Q: How can a small protein grip a site that mixes an exposed strand edge and nonpolar patches with many charged side chains? The target is an RNA 2',3'-cyclic phosphodiesterase from Coriobacteriaceae: MRAFVALELPGDVVEDLVVLARQLQGYVRGRFMRRETYHVTLAFLGEVDESAARRAMDALDAACAGCDAPLLVAEGLGTFGRPHDATLWLGLREVPELMDIAAAVRHALDKAGVVFDRKAFRPHITLARRARLPREPLEGLVFPRQSVATCVTLFKSTLTPDGAIYKPLHRVQLAR

The starting design is a 63-residue minibinder: MKIKVEFYKKGDTYWMYMFIIDDDDGEAEEVAFVQAPSLEKVLAMALRALEQMEEQYEEEEEV

Predicted structure:
Amino acid sequence: MRAFVALELPGDVVEDLVVLARQLQGYVRGRFMRRETYHVTLAFLGEVDESAARRAMDALDAACAGCDAPLLVAEGLGTFGRPHDATLWLGLREVPELMDIAAAVRHALDKAGVVFDRKAFRPHITLARRARLPREPLEGLVFPRQSVATCVTLFKSTLTPDGAIYKPLHRVQLAR
Amino acid sequence: MKIKVEFYKKGDTYWMYMFIIDDDDGEAEEVAFVQAPSLEKVLAMALRALEQMEEQYEEEEEV
Repeated sequence: MRAFVALELPGDVVEDLVVLARQLQGYVRGRFMRRETYHVTLAFLGEVDESAARRAMDALDAACAGCDAPLLVAEGLGTFGRPHDATLWLGLREVPELMDIAAAVRHALDKAGVVFDRKAFRPHITLARRARLPREPLEGLVFPRQSVATCVTLFKSTLTPDGAIYKPLHRVQLAR
Repeated sequence: MKIKVEFYKKGDTYWMYMFIIDDDDGEAEEVAFVQAPSLEKVLAMALRALEQMEEQYEEEEEV
């Protein structure tokens, strides 16, 4: 199964992202993510078996026990990739609690022998894929309010013709 | 490898384009765009874009 670990977003941030995404659709062509898919990826596991998934669940319980729920602060927009085939993302400030929980999760996955993508953690929320932006600044955008993340979740990802479906396998609530 | 960055400001809007310049023919290929409401945020995100360019970060599209 394909799996990843992510922070789930509070409802007020999701509502603000829906508004932002709607504004962006007036400027940007692309495949905009559905509201139920918004998240902050902490670790991408790729293809895992049931044994690795169970070890990941235990790793999340251990990692999150000592972590405070992180503040999510929007920093701006960006793209990565070619101008007509780019990923459009909302950047998040690298606040200490956010970087700490990502490091704790990745360390616990290492201790559990769960393989994950080793690329540096760069906190962001994907808004659209295959995006095409104008060669000009995007005006009038309202960025989401800052708010505290709600939980760390292991997701199973299934690709369908209509996009990816994320199913929660294990959810750990974060203490304030 | 050469990297070109273009910074712009108009009012309270700051944005940046980042290009890779081919050493052989000098052609510029845009690889990143950043927009934020302050210079500090644009610069922070520009650093992130440089780090991402070196690692070719891929997420969720394959998930």

A: It has to satisfy backbone groups and cover nonpolar surface while accommodating those charges. None of these binders has been made or assayed, so every structure and outcome is computed.

Q: Binder K41, on the helix, rests against target E75 and lies near target R93. What does K41→G do?

A: Predicted affinity rises sharply, and the substitution is kept. Glycine only grazes E75, while binder F33, P37 and A44 gain contacts with target T79, F143 and E75, respectively. Removing the lysine probably relieves repulsion from R93 and lets the binder settle closer.

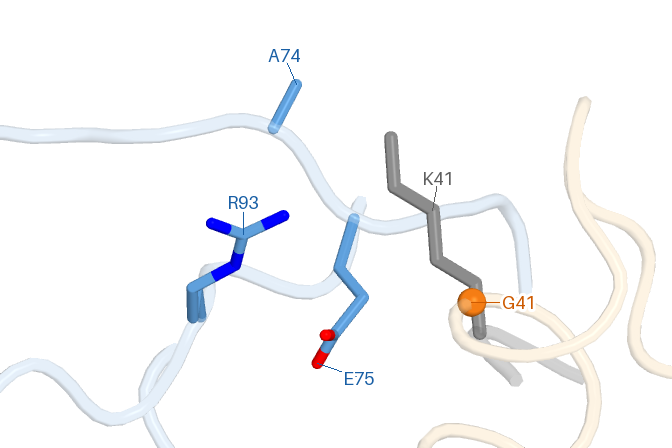
K41→G beside target A74, E75 and R93, with the old side chain gray, the new one orange and target residues blue. In every panel, a dashed line is a polar contact in that particular model; the discussion ignores those that don't recur across predictions.

Q: Building on that, what about A32→L? This alanine, on the binder's third strand, lightly brushes target T79 and G81.

A: The mutant ranks far worse and is dropped. Leucine hardly reaches T79, and hydrogen bonds are lost from binder V31 and R48 to the backbones of target G81 and P123. The extra bulk may disturb how the strand and helix sit.

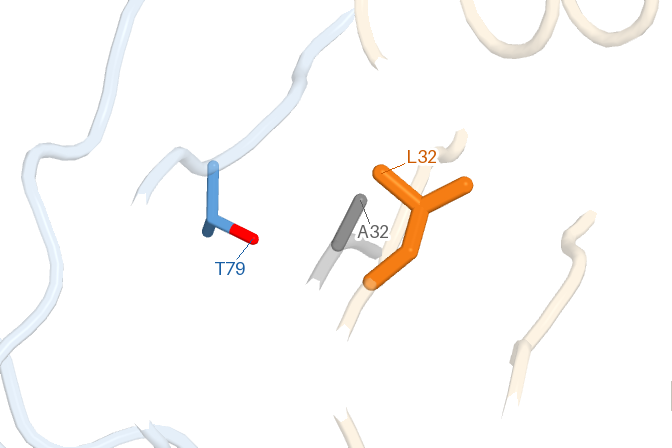
A32→L beside target T79.

Q: The binder's last residue, V63, lies against target F4, F44 and Y166, with backbone hydrogen bonds to S157 and Y166. How does V63→N fare?

A: Predicted affinity is about the same, so valine stays. Asparagine trades those contacts for a backbone hydrogen bond to target R129, suggesting that the tail has several comparable positions.

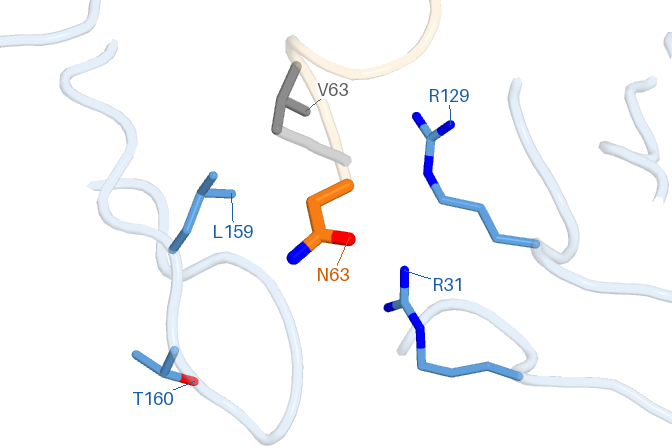
V63→N near target R31, R129 and L159, with the old binder overlaid on the new pose.

Q: On the second strand, binder Y17 hydrogen-bonds to the backbone of target E136. What follows from Y17→R?

A: It ranks level with the best design so far and is set aside. Arginine lies against target R135, where like charges may cancel any benefit from packing.

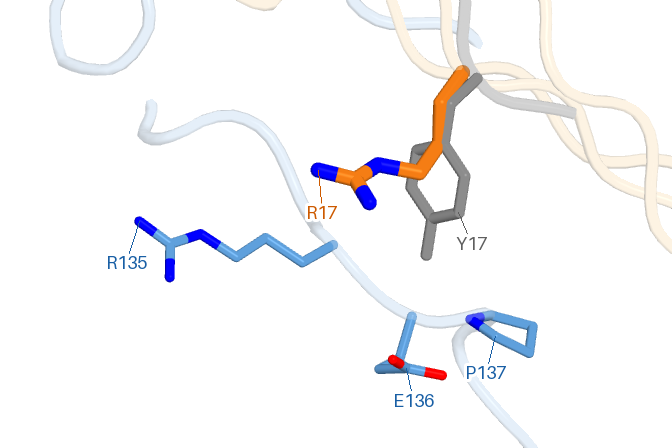
Y17→R beside target R135, E136 and P137.

Q: Binder E62 forms a salt bridge with target R31, touches R129 and L159, and hydrogen-bonds through its backbone to R2. And E62→N?

A: There is no clear change in predicted affinity, and glutamate remains. Asparagine finds no lasting contact, so those tail interactions seem to contribute little overall.

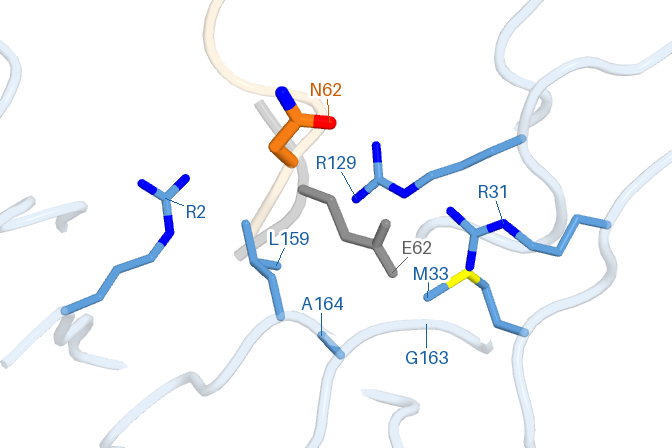
E62→N near target R2, R31, R129 and L159.

Q: What about V63→I, where the binder's valine meets target F4, F44 and Y166?

A: The mutant performs much the same in silico and is not kept. Isoleucine touches target F4, T41 and F44 and retains the backbone bond to Y166. A slightly larger nonpolar group apparently adds little here.

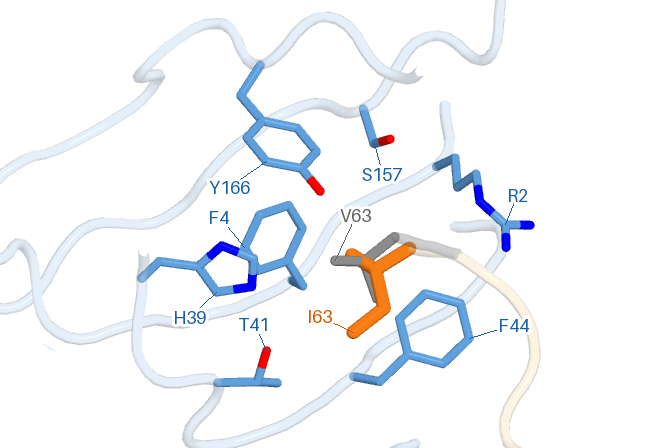
V63→I among target F4, T41, F44 and Y166.

Q: Binder F19, on the second strand, has no stable contact with the target. What happens with F19→V?

A: Predicted affinity falls, so phenylalanine stays. Valine makes no stable contact either, but binder Y17 loses its bond to target E136, and binder E30 shifts from target P83 to F80. The ring may support the binder's own fold, though direct contacts do not explain the result.

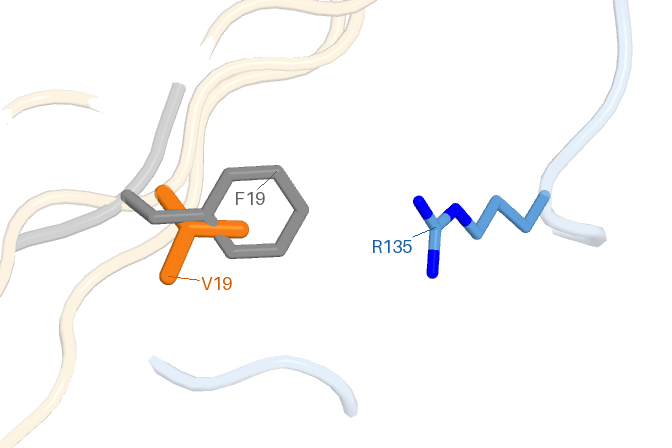
F19→V shown with target R135.

Q: Binder V31 pairs its backbone with that of target G81. Does V31→A matter?

A: The ranking hardly moves, and valine is retained. Alanine only skims G81, so this hydrogen bond looks dispensable. Its loss alone is therefore unlikely to explain the A32→L result.

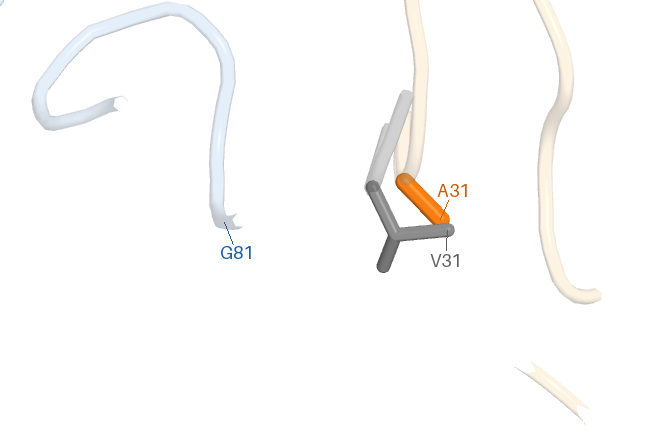
V31→A beside target G81.

Q: In the tail, the backbone of binder E60 hydrogen-bonds to target R129. What does E60→Y bring?

A: It is expected to bind about as strongly and is not adopted. Tyrosine keeps that bond, lies against target F44 and D117, and hydrogen-bonds to D117 and K119. The cost of ordering a flexible tail may offset these additions.

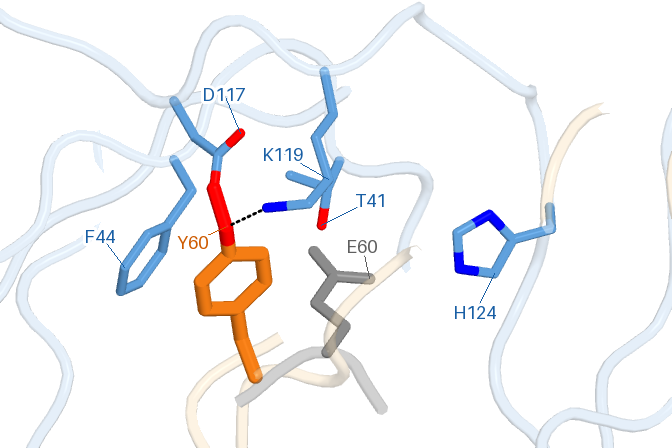
E60→Y near target F44, D117 and K119.

Q: And E62→A, at the binder glutamate that pairs with target R31?

A: Predicted affinity holds steady, leaving the best design so far in place. Alanine makes only glancing contact with target F4 and F44. As with asparagine, the salt bridge appears expendable.

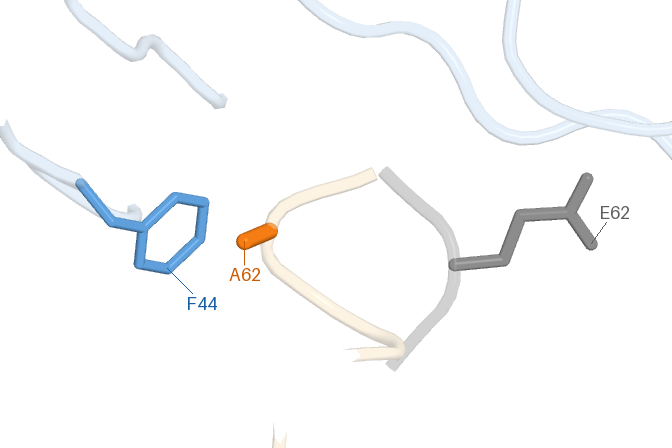
E62→A near target F44, with the old binder overlaid on the new pose.

Q: Binder Y57, in the loop after the helix, leans on target F80 and K119. How does Y57→A compare?

A: The two rank alike, and tyrosine stays. Alanine still touches K119, while binder E59 moves against F80, perhaps compensating for the missing ring.

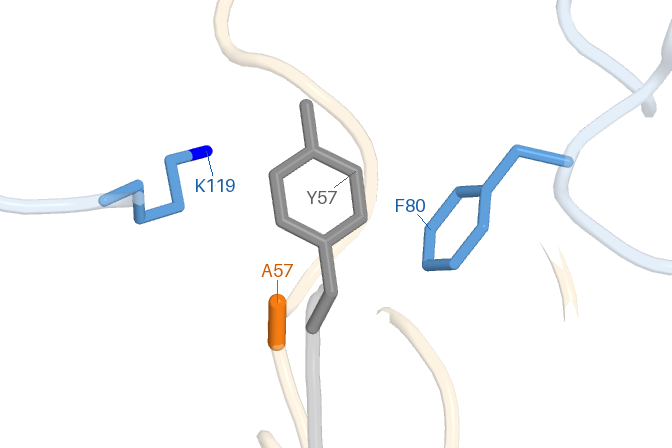
Y57→A beside target F80 and K119.

Q: On the third strand, binder E29 makes a salt bridge with target R82. What about E29→D?

A: Predicted affinity is essentially unchanged, so glutamate is retained. The shorter aspartate has no lasting partner. Exposed salt bridges often contribute little because water competes for both charges, which may apply here.

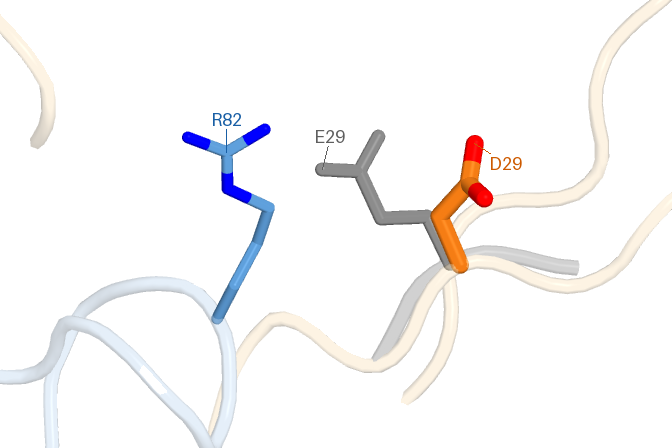
E29→D near target R82.

Q: Binder E61 has only faint contact with target R2, F44 and R129 in the best design so far. What does E61→Q do?

A: It ranks about equally and is left out. Glutamine just brushes R129, and the negative charge seems unnecessary at this position.

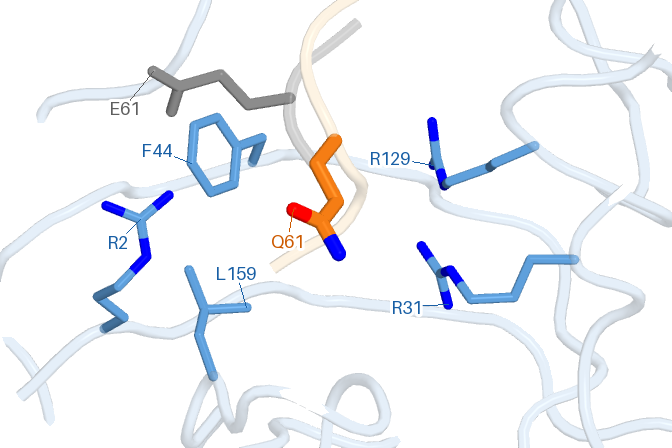
E61→Q near target R2, F44 and R129.

Q: On the helix, binder Q52 rests against target F80. How does Q52→F fare?

A: This mutant is expected to be a stronger binder and becomes the best design so far. Phenylalanine nestles among target F80, W89, R122 and H124, where aromatic rings and a flat arginine group probably suit a ring better than a polar amide. Binder V34, E51 and E55 also gain contacts with target G78, R122 and K119, although binder A44 and M45 lose theirs with target E75 and L77.

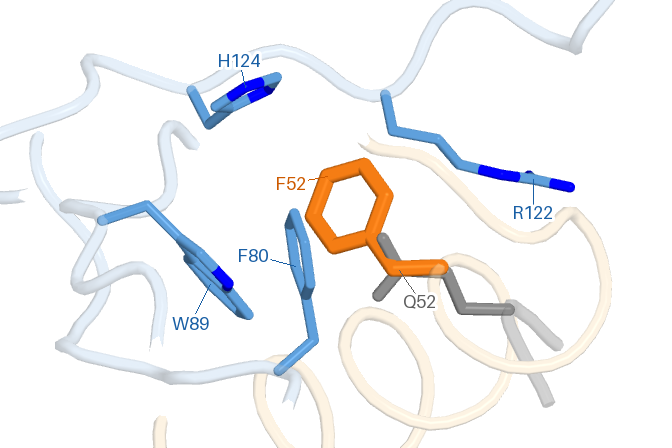
Q52→F among target F80, W89, R122 and H124.

Q: With F52 in place, binder V63 only grazes target residues such as F4, F44 and L159. What does V63→N do now?

A: Predicted affinity stays roughly level, and valine remains. Asparagine scarcely touches L159, again suggesting a loosely held terminus.

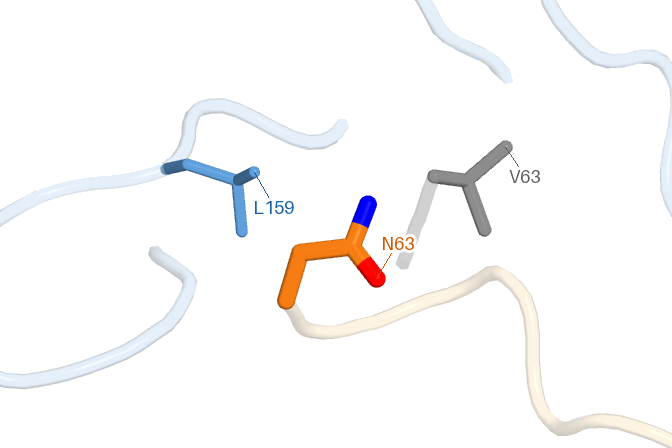
V63→N near target L159, with the old binder overlaid on the new pose.

Q: Binder F33 pairs its backbone with target T79 and packs against T79, L133 and L138. What about F33→K?

A: It underperforms in silico and is discarded. Lysine preserves the backbone pairing and the L133 contact and adds a hydrogen bond to the backbone of target P134, but loses the packing against T79 and L138. A flexible, charged chain probably covers this largely nonpolar patch less well than a ring.

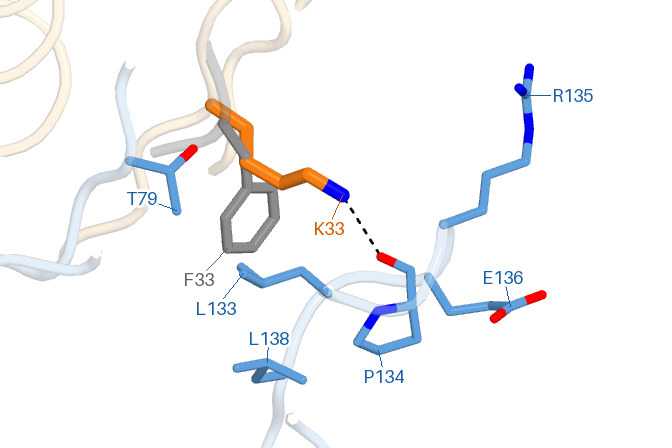
F33→K beside target T79, L133, P134 and L138.

Q: Binder M53, on the helix, has no persistent target contact. Does M53→W change anything?

A: The ranking is much the same, so methionine stays. Tryptophan also makes no lasting contact, suggesting that this position is poorly placed to use a larger ring.

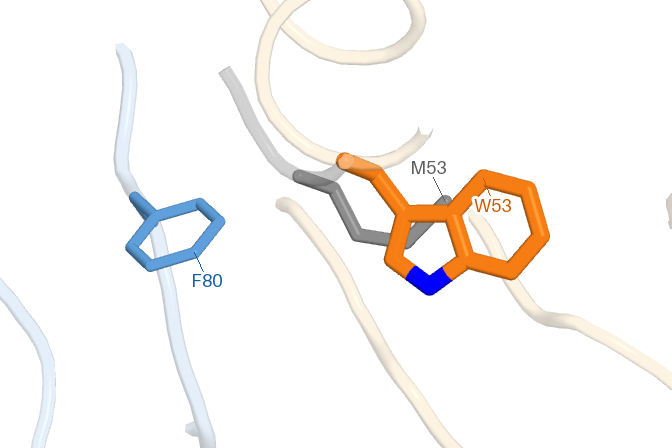
M53→W shown with target F80.

Q: Which design comes out best overall?

A: The one carrying K41→G and Q52→F, which ranks far better than the start and has a confidently predicted interface: MKIKVEFYKKGDTYWMYMFIIDDDDGEAEEVAFVQAPSLEGVLAMALRALEFMEEQYEEEEEV

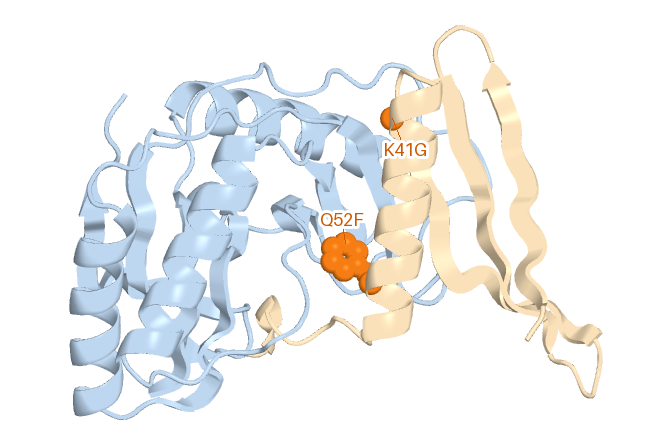
The final complex, with the target pale blue, the binder pale orange and the substitutions K41→G and Q52→F as orange spheres.

Q: So what does this target want from a binder?

A: The predictions favor a strand that pairs through binder F33 and Q35 with the backbone of target T79 and L77, with a nonpolar ring at 33 covering target L133 and L138. On the helix, they favor glycine over lysine at 41, near target R93, and an aromatic ring at 52 against target F80, W89, R122 and H124. Binder M45 and R48 also sit against target W89, with R48 forming salt bridges to target E75 and E94, though no substitution probes either.

They disfavor leucine's bulk at binder position 32, lysine at 33 and shrinking F19 to valine. The substitutions from position 57 onward make little predicted difference, so the fit of the strand and helix appears to matter more than extra contacts in the tail.